A nanobody against ribosomal protein bS16

Our story began at a tyrosine on one strand of the target, which offered a binder both an aromatic ring to lean on and a partner for hydrogen bonding. The target was bS16, a protein of the bacterial small ribosomal subunit.

The target sequence: MLTIRLSRIGKKKKPYYRVVVIERTRPRDGRVKEAVGTYDPLKKPAEIKLDAERIKHWIGLGAQPSDTVRSFLRQQKIA

The starting nanobody: QVQLQESGGGLVQAGGSLRLSCAASGNVDGIFKQGWYRQAPGKERELVASIFMGGVEIYADSVKGRFTISRDNAKNTVYLQMNSLKPEDTAVYYCAAEVDPDDDDDDDYGELEMYWGQGTQVTVSS

The two are predicted to dock like this:
């Protein structure tokens, strides 16, 4: 199953996230296909960066965005 | 584990206001977002509003300008102020949280976990 979701890359107390396209066959056993954005909650204002063209490409191939990614897409007016 | 307790629902006349509260307890250090979803009879559960780590607020289009989400970090409590209520706002409102357990620094594999409250009924009469 092909999904688009956040992946934590920050350390404890230093949260930082990538938005990734990942193919999962089991929980916790996924392969990242592409990083298509970031979320930095520590910036003021908090920074959402999304690669709209790459995200639309993967959705067109059947990737399912998580609830959070859908929310970010709405906030950025991409979908 | 995170536990969520909603309060503040009830019956209100159209045009009125309600304030929902969602208190989080347990292992709350990793809360990435908290928010509200609602489900009317015969309809799918839908997002109402969420507040994210870092302060981003996201609203459904149907509630923009009428509902306000806020967070008291000291109490780990999220509030939904609902103004100008309409009969179509009638639903069971569920608090939800996504939690980042932050057990490792594995940068290629996120493990956000979703937790739900039991729901509180909001009924708006005409």
């Amino acid at each position: 199953m092909l999904t688009i979701r956040l992946s934590r890359i920050g350390k404890k107390k230093k949260p930082y996230y990538r938005v990734v396209v990942i193919e999962r066959t089991r929980p916790r056993d996924g392969r990242v296909k592409e990083a298509v954005g970031t979320y930095d909650p520590l910036k003021k204002p908090a920074e959402i960066k999304l690669d709209a063209e790459r995200i639309k490409h993967w959705i067109g191939l059947g990737a399912q965005p998580s609830d959070t990614v859908r929310s970010f897409l709405r906030q950025q007016k991409i979908a | 584990q995170v536990q969520l307790q909603e309060s503040g629902g009830g019956l209100v006349q159209a045009g009125g206001s309600l304030r929902l509260s969602c208190a989080a307890s347990g292992n709350v250090d990793g809360i990435f977002k908290q928010g509200w979803y609602r489900q009317a009879p015969g309809k799918e559960r839908e997002l109402v509003a969420s507040i994210f780590m870092g302060g981003v607020e996201i609203y459904a289009d149907s509630v923009k300008g009428r509902f306000t989400i806020s967070r008291d970090n000291a109490k780990n409590t999220v509030y939904l102020q609902m103004n100008s209520l309409k009969p179509e706002d009638t639903a069971v409102y569920y608090c939800a949280a996504e939690v980042d357990p932050d057990d490792d620094d594995d940068d290629d594999y996120g493990e956000l976990e979703m937790y739900w409250g039991q729901g509180t009924q909001v009924t708006v009469s005409s």

Every structure and outcome here came from computational prediction and assessment of the interface, with nothing measured. Numbering ran sequentially along each chain, without an antibody scheme.

That tyrosine was Tyr39, and around it sat the binder's Phe32, from loop CDR1, and Met53 and Val56, from CDR2. CDR2 also lay along the target helix spanning Asp67 to Gln75, while CDR3 reached the strand carrying Arg8. Each candidate was made from the current lead and compared with it.

Candidate 1 changed Ile58 to Phe in CDR2 and Gly110 to Val in CDR3. Ile58 had rested on the target's Ser71 and Gln75, and Gly110 had grazed Arg5. The pair was predicted to be very damaging and was dropped. No reliable pose emerged, so contacts could not explain why.

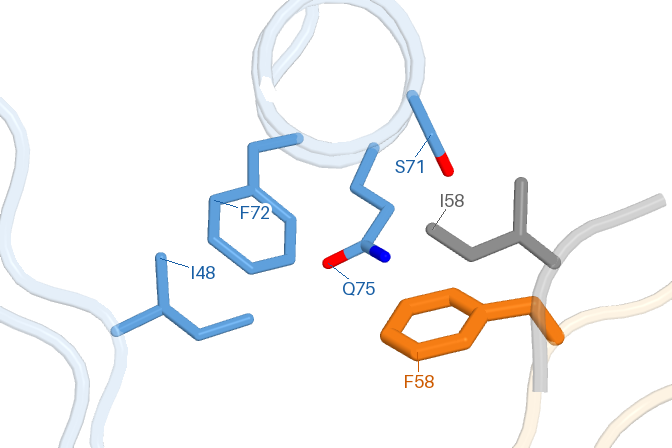
Ile58 to Phe beside target Ser71, Phe72 and Gln75, with the old side chain gray, the new one orange and target residues blue. In every panel, a dashed line is a polar contact in that particular model; the discussion ignores those that don't recur across predictions.

Candidate 2 combined Ile58 to Pro with Asp106 to Ser and Leu112 to Phe in CDR3. Ile58 had lain on the helix, while the other two had brushed target Arg8 and Leu6, respectively. The set was predicted to be tolerated, without gain, and the lead stood. Phe112 settled against target Leu6 and Tyr17, but Pro58 gave up Gln75, so gains and losses may have cancelled.

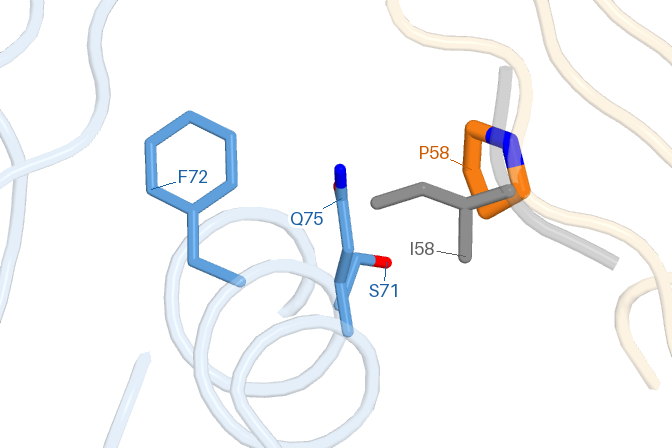
Ile58 to Pro beside target Ser71, Phe72 and Gln75.

Candidate 3 took Phe32 to Asn and, in CDR3, Glu98 to Asp. The ring had nestled among target Leu6, Tyr17, Tyr39 and Thr68, and Glu98 had hydrogen-bonded to Thr68. This design was predicted to bind far more weakly and was discarded. It could not be placed with confidence; a small polar group in a largely nonpolar patch, or the acid's shorter reach, might have been responsible.

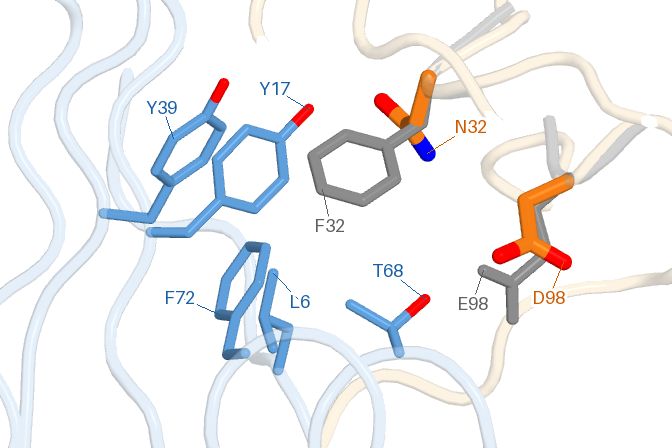
Phe32 to Asn and Glu98 to Asp, laid onto the earlier pose, near target Leu6, Tyr17, Tyr39 and Thr68.

Candidate 4 changed Phe52 to Leu and Ile58 to Phe, both in CDR2. Phe52 had touched target Thr68 and Phe72, and Ile58 had touched Ser71 and Gln75. The result was predicted to bind more tightly and became the current lead. Leu52 met target Tyr39 and Phe72, and Phe58 added Phe72 to its position's contacts. CDR3 gained hydrogen bonds to target Arg5 and Ser7, although the binder's Lys33 lost its salt bridge to Asp67. Perhaps the smaller leucine made room for the new ring, which had fared badly in different company in candidate 1.

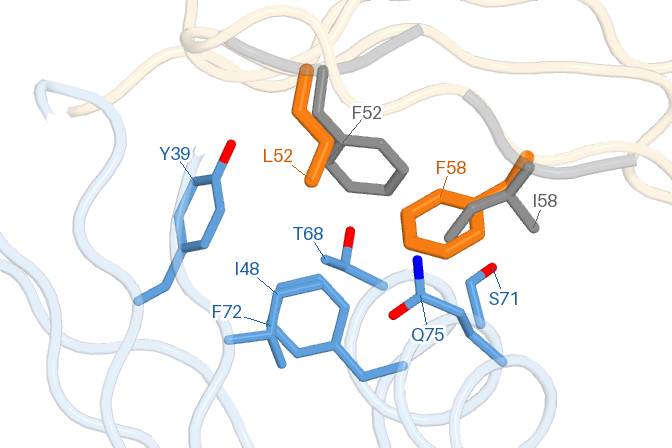
Phe52 to Leu and Ile58 to Phe near target Tyr39, Ser71, Phe72 and Gln75.

Candidate 5 rewrote part of CDR3: Tyr109 to Glu, Gly110 to Val and Glu111 to Leu. Tyr109 had touched target Val32 and made backbone hydrogen bonds to Arg5 and Ser7. Gly110 had skimmed that strand, and Glu111 had lain against Arg5 while pairing with Arg24. The change was computed to be highly favorable and was carried forward. Glu109 now formed a salt bridge with target Arg18, hydrogen-bonded to Ser7 and touched Ile9. Val110 bonded backbone to backbone with Arg8, and Leu111 covered Arg5 and Ile22. The loop probably fitted the strand better, though no single mutation could claim the credit.

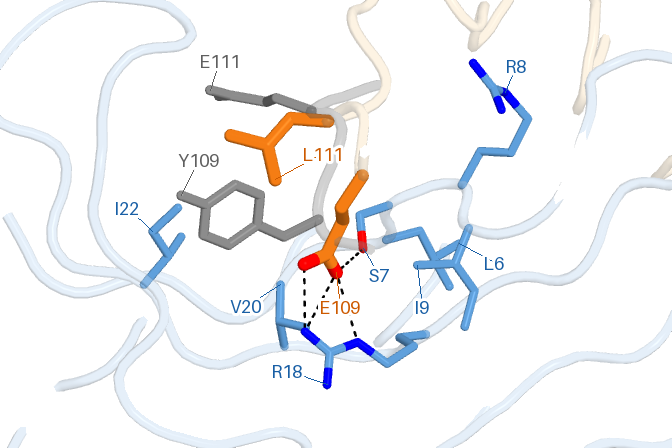
Tyr109 to Glu and Glu111 to Leu, with the old binder laid onto the new pose, near target Ser7, Ile9, Arg18 and Ile22.

Candidate 6 paired Gly55 to Ala in CDR2 with Glu113 to Lys in CDR3. Gly55 had just reached target Tyr39, and Glu113 had no lasting partner. Binding was predicted to be much weaker, so the lead stayed. With no trustworthy pose, explanations were guesses: the loop may have needed glycine's flexibility, or lysine may have been repelled by this arginine-rich surface.

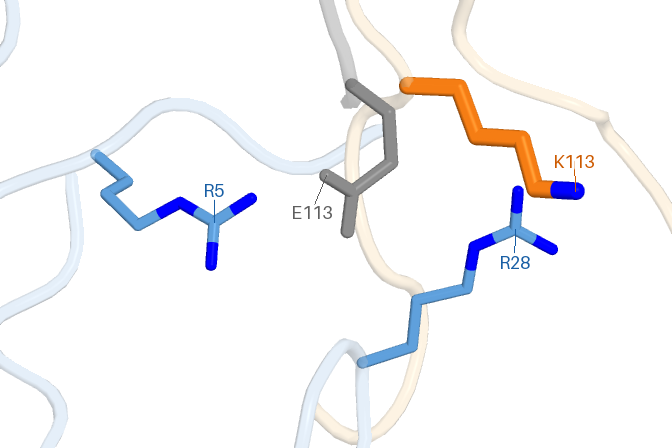
Glu113 to Lys, laid onto the earlier pose, near target Arg5 and Arg28.

Candidate 7 made Gly30 to Arg, Met53 to Asp and Asp100 to Ala, one in each loop. Gly30 had no regular contact. Met53 had touched target Pro15, Tyr17 and Pro41, with a backbone hydrogen bond to Tyr39, and Asp100 had salt-bridged Arg8 and touched Lys12. The trio was predicted to be advantageous and became the current lead. Asp53 kept Tyr39 and Pro41, Ala100 stayed against Arg8, and the binder's Phe32 regained a contact with Thr68. Yet salt bridges to target Arg8 vanished, and Arg30 brought a like charge near it. The contacts did not explain this gain.

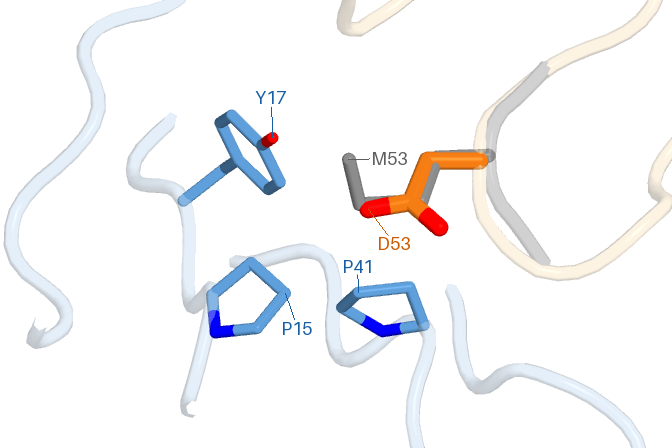
Met53 to Asp near target Pro15, Tyr17 and Pro41.

Candidate 8 changed Phe32 to Val and Val56 to Ile. Phe32 had spanned target Leu6, Tyr17, Tyr39 and Thr68, and Val56 had leaned on Tyr39. The pair was computed to be unfavorable and was set aside. Val32 reached only Tyr17, while Ile56 shifted to target Ala46 and Ile48. Losing packing on Tyr39 from both positions at once may have been the cost.

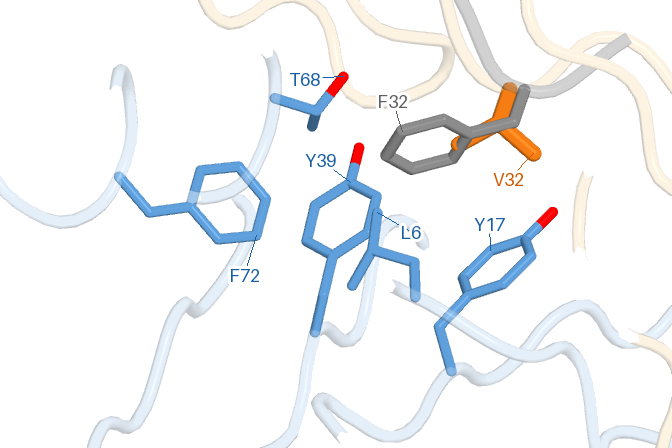
Phe32 to Val among target Leu6, Tyr17, Tyr39 and Thr68.

Candidate 9 combined Val28 to Thr and Lys33 to Val in CDR1 with Glu113 to Arg. Val28 had no steady partner, Lys33 had hydrogen-bonded to target Thr68, and Glu113 had grazed Arg28. It was predicted to bind far more weakly and was not kept. The hydrogen bond disappeared, Thr28 and Arg113 held nothing, and the binder's Val56 left Tyr39. As in candidate 6, a positive charge at 113 was a plausible but unproven culprit.

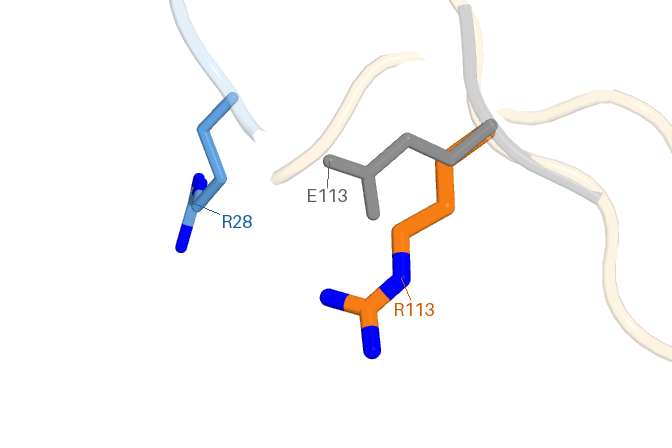
Glu113 to Arg near target Arg28.

Candidate 10 brought together Phe32 to Val, Lys33 to Val and, in CDR3, Asp102 to Gly. Phe32 had occupied its usual patch, Lys33 had bonded to target Thr68, and Asp102 had no stable contact. The combination was predicted to be tolerated, leaving the lead in place. Val32 again touched only Tyr17, and Val33 scarcely reached Thr68. New contacts, from the binder's Asp53 to Tyr17 and Asp104 to Lys12, may have compensated. Neither the ring nor the lysine seemed indispensable.

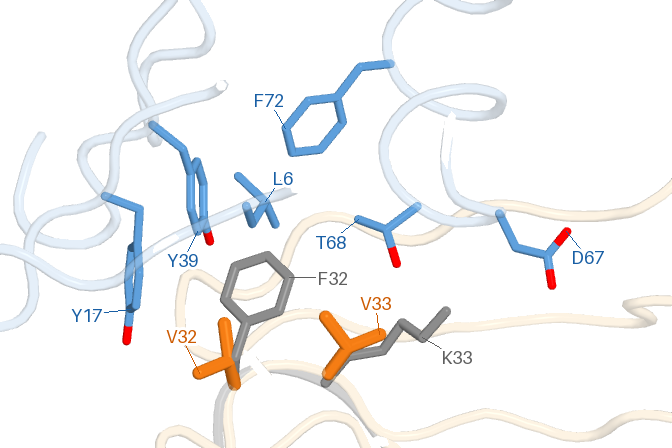
Phe32 to Val and Lys33 to Val near target Tyr17, Tyr39, Asp67 and Thr68.

Candidate 11 changed Val56 to Ile and Glu57 to Leu in CDR2. Val56 had touched target Tyr39, and Glu57 had no consistent partner. The pair was computed to be neutral and was not adopted. Ile56 kept Tyr39 and added Ala46 and Ile48, while Leu57 stayed unengaged. The extra packing apparently added little.

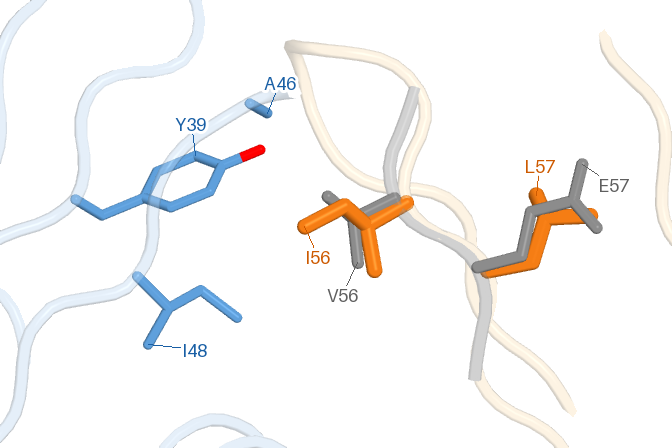
Val56 to Ile and Glu57 to Leu near target Tyr39, Ala46 and Ile48.

Candidate 12 made Asp108 to Gly, Val110 to Asp and Leu111 to Met in CDR3. Asp108 had brushed target Arg8, Val110 had bonded to its backbone, and Leu111 had covered Arg5 and Ile22. The design was predicted to bind more weakly and was dropped. The backbone bond survived and Met111 added target Ser7 and Val20, so the contacts gave no clear reason. Glycine and aspartate may have held an extended shape less readily.

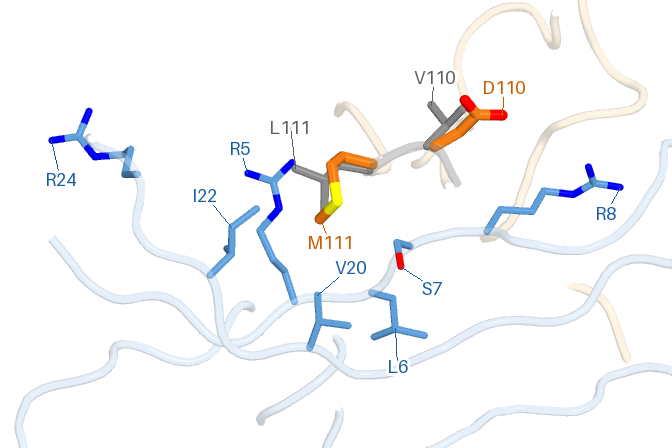
Val110 to Asp and Leu111 to Met near target Arg5, Arg8, Val20 and Ile22.

Candidate 13 changed Leu52 to Tyr, Phe58 to Gln and Asp108 to Thr. Leu52 had bridged target Tyr39 and Phe72, Phe58 had covered Ser71, Phe72 and Gln75, and Asp108 had skimmed Arg8. This was computed to be strongly unfavorable, and the lead held. Thr108 changed little. Gln58 hydrogen-bonded to Gln75 but lost Phe72, and the binder's Tyr52 and Val56 both missed Tyr39. The polar groups probably disrupted a hydrophobic cluster.

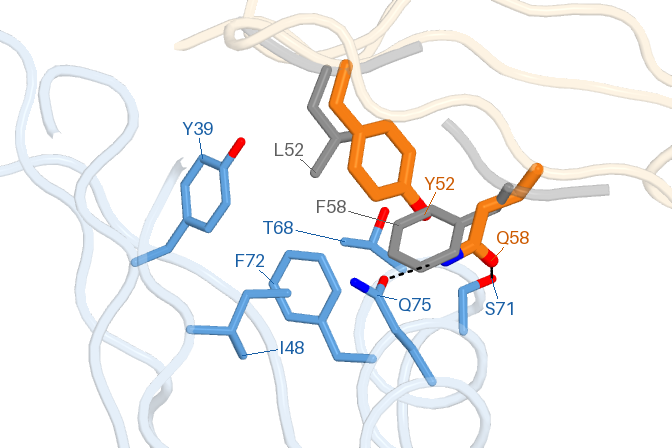
Leu52 to Tyr and Phe58 to Gln near target Tyr39, Ser71, Phe72 and Gln75.

Candidate 14 combined Arg30 to Glu, Phe58 to Leu and Leu111 to Met. Arg30 had sat near target Arg8, Phe58 on the helix, and Leu111 on Arg5 and Ile22. The set was predicted to be damaging and was left behind. Glu30 made salt bridges to target Arg8 and Lys12, and Met111 added Ser7, but Leu58 traded Phe72 and Gln75 for Thr68. Hydrogen bonds from the binder's Glu98 to Thr68 and Leu112 to Leu6 also went. Those losses presumably outweighed the new charge pairs.

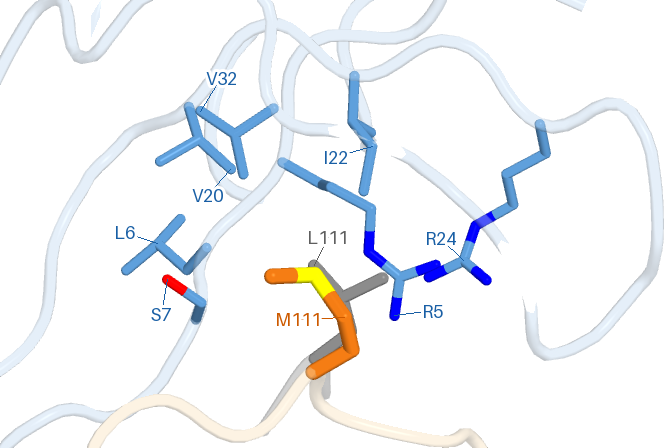
Leu111 to Met near target Arg5, Ser7 and Ile22.

Candidate 15 made Val56 to Phe and Tyr59 to Trp in CDR2, plus Glu98 to Ser. Val56 had touched target Tyr39, Tyr59 had no firm contact, and Glu98 had bonded to Thr68. It was predicted to bind much more weakly and was rejected. Phe56 now lay against the target's Lys56, Trp59 and Ser98 found no partners, and the binder's Asp53 lost its bond to Tyr39. Added bulk, a shortened side chain at 98, or both may have displaced the binder.

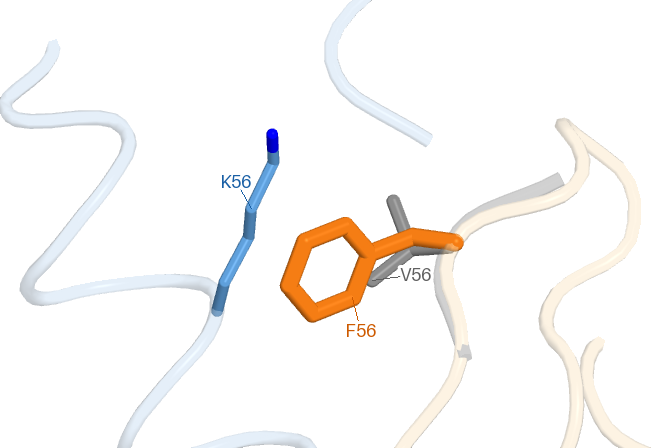
Val56 to Phe, with the old binder laid onto the new pose, near target Lys56.

Candidate 16 paired Val28 to Thr with Val56 to Ile. Only Val56 had held a steady contact, with target Tyr39. Predicted binding was essentially unchanged, and the lead remained. Thr28 stayed unengaged and Ile56 again added target Ala46 and Ile48, suggesting spare room there but little reward for filling it.

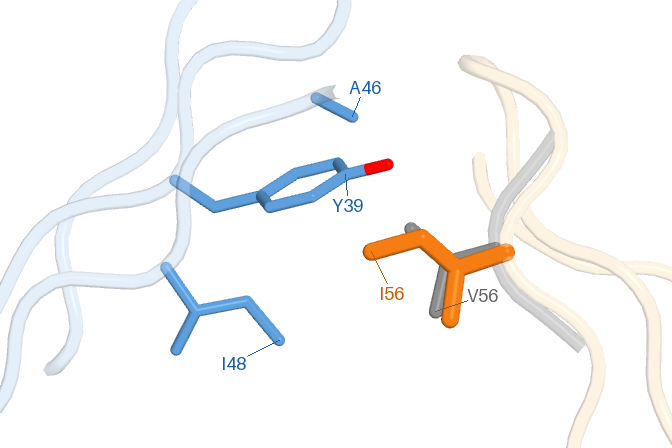
Val56 to Ile near target Tyr39, Ala46 and Ile48.

The best design was candidate 7, which also carried the mutations of candidates 4 and 5. It was predicted to bind far more tightly than the start, with a confidently modelled interface.

Its sequence: QVQLQESGGGLVQAGGSLRLSCAASGNVDRIFKQGWYRQAPGKERELVASILDGGVEFYADSVKGRFTISRDNAKNTVYLQMNSLKPEDTAVYYCAAEVAPDDDDDDDEVLLEMYWGQGTQVTVSS

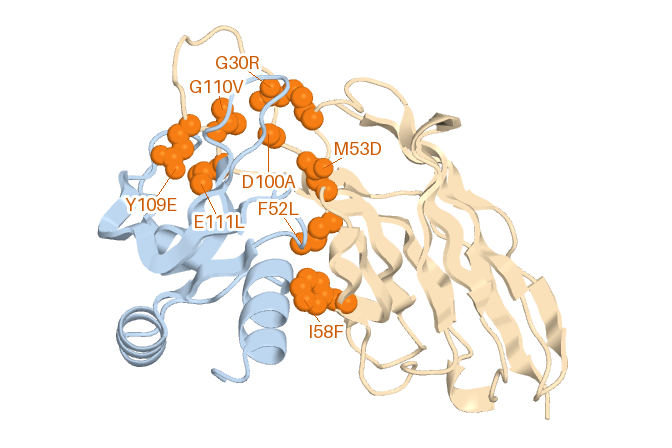
The whole final complex, with the target pale blue, the binder pale orange and side chains that differ from the start as orange spheres.

So what did this target want? The predictions favored hydrophobic cover over its Tyr39 and Phe72, from the binder's Leu52 and Phe58 together, with valine or isoleucine at 56. They favored a CDR3 running along the target strand from Arg5 to Arg8, with an acid at 109 facing Arg18, nonpolar Val110 and Leu112 making backbone bonds, and Leu111 against Ile22. The binder's Phe32 added broad packing, though it was replaceable in one setting, while its Tyr37, Asp53 and Glu98 hydrogen-bonded to target Asp67, Tyr39 and Thr68, respectively.

The predictions disfavored combinations with a positive charge at binder position 113, polar groups at 52 and 58, aspartate at 110, a bulky ring at 56 or a shorter side chain at 98. Since mutations always came in groups, each warning remained an inference, and extra contacts or salt bridges were no guarantee of tighter predicted binding.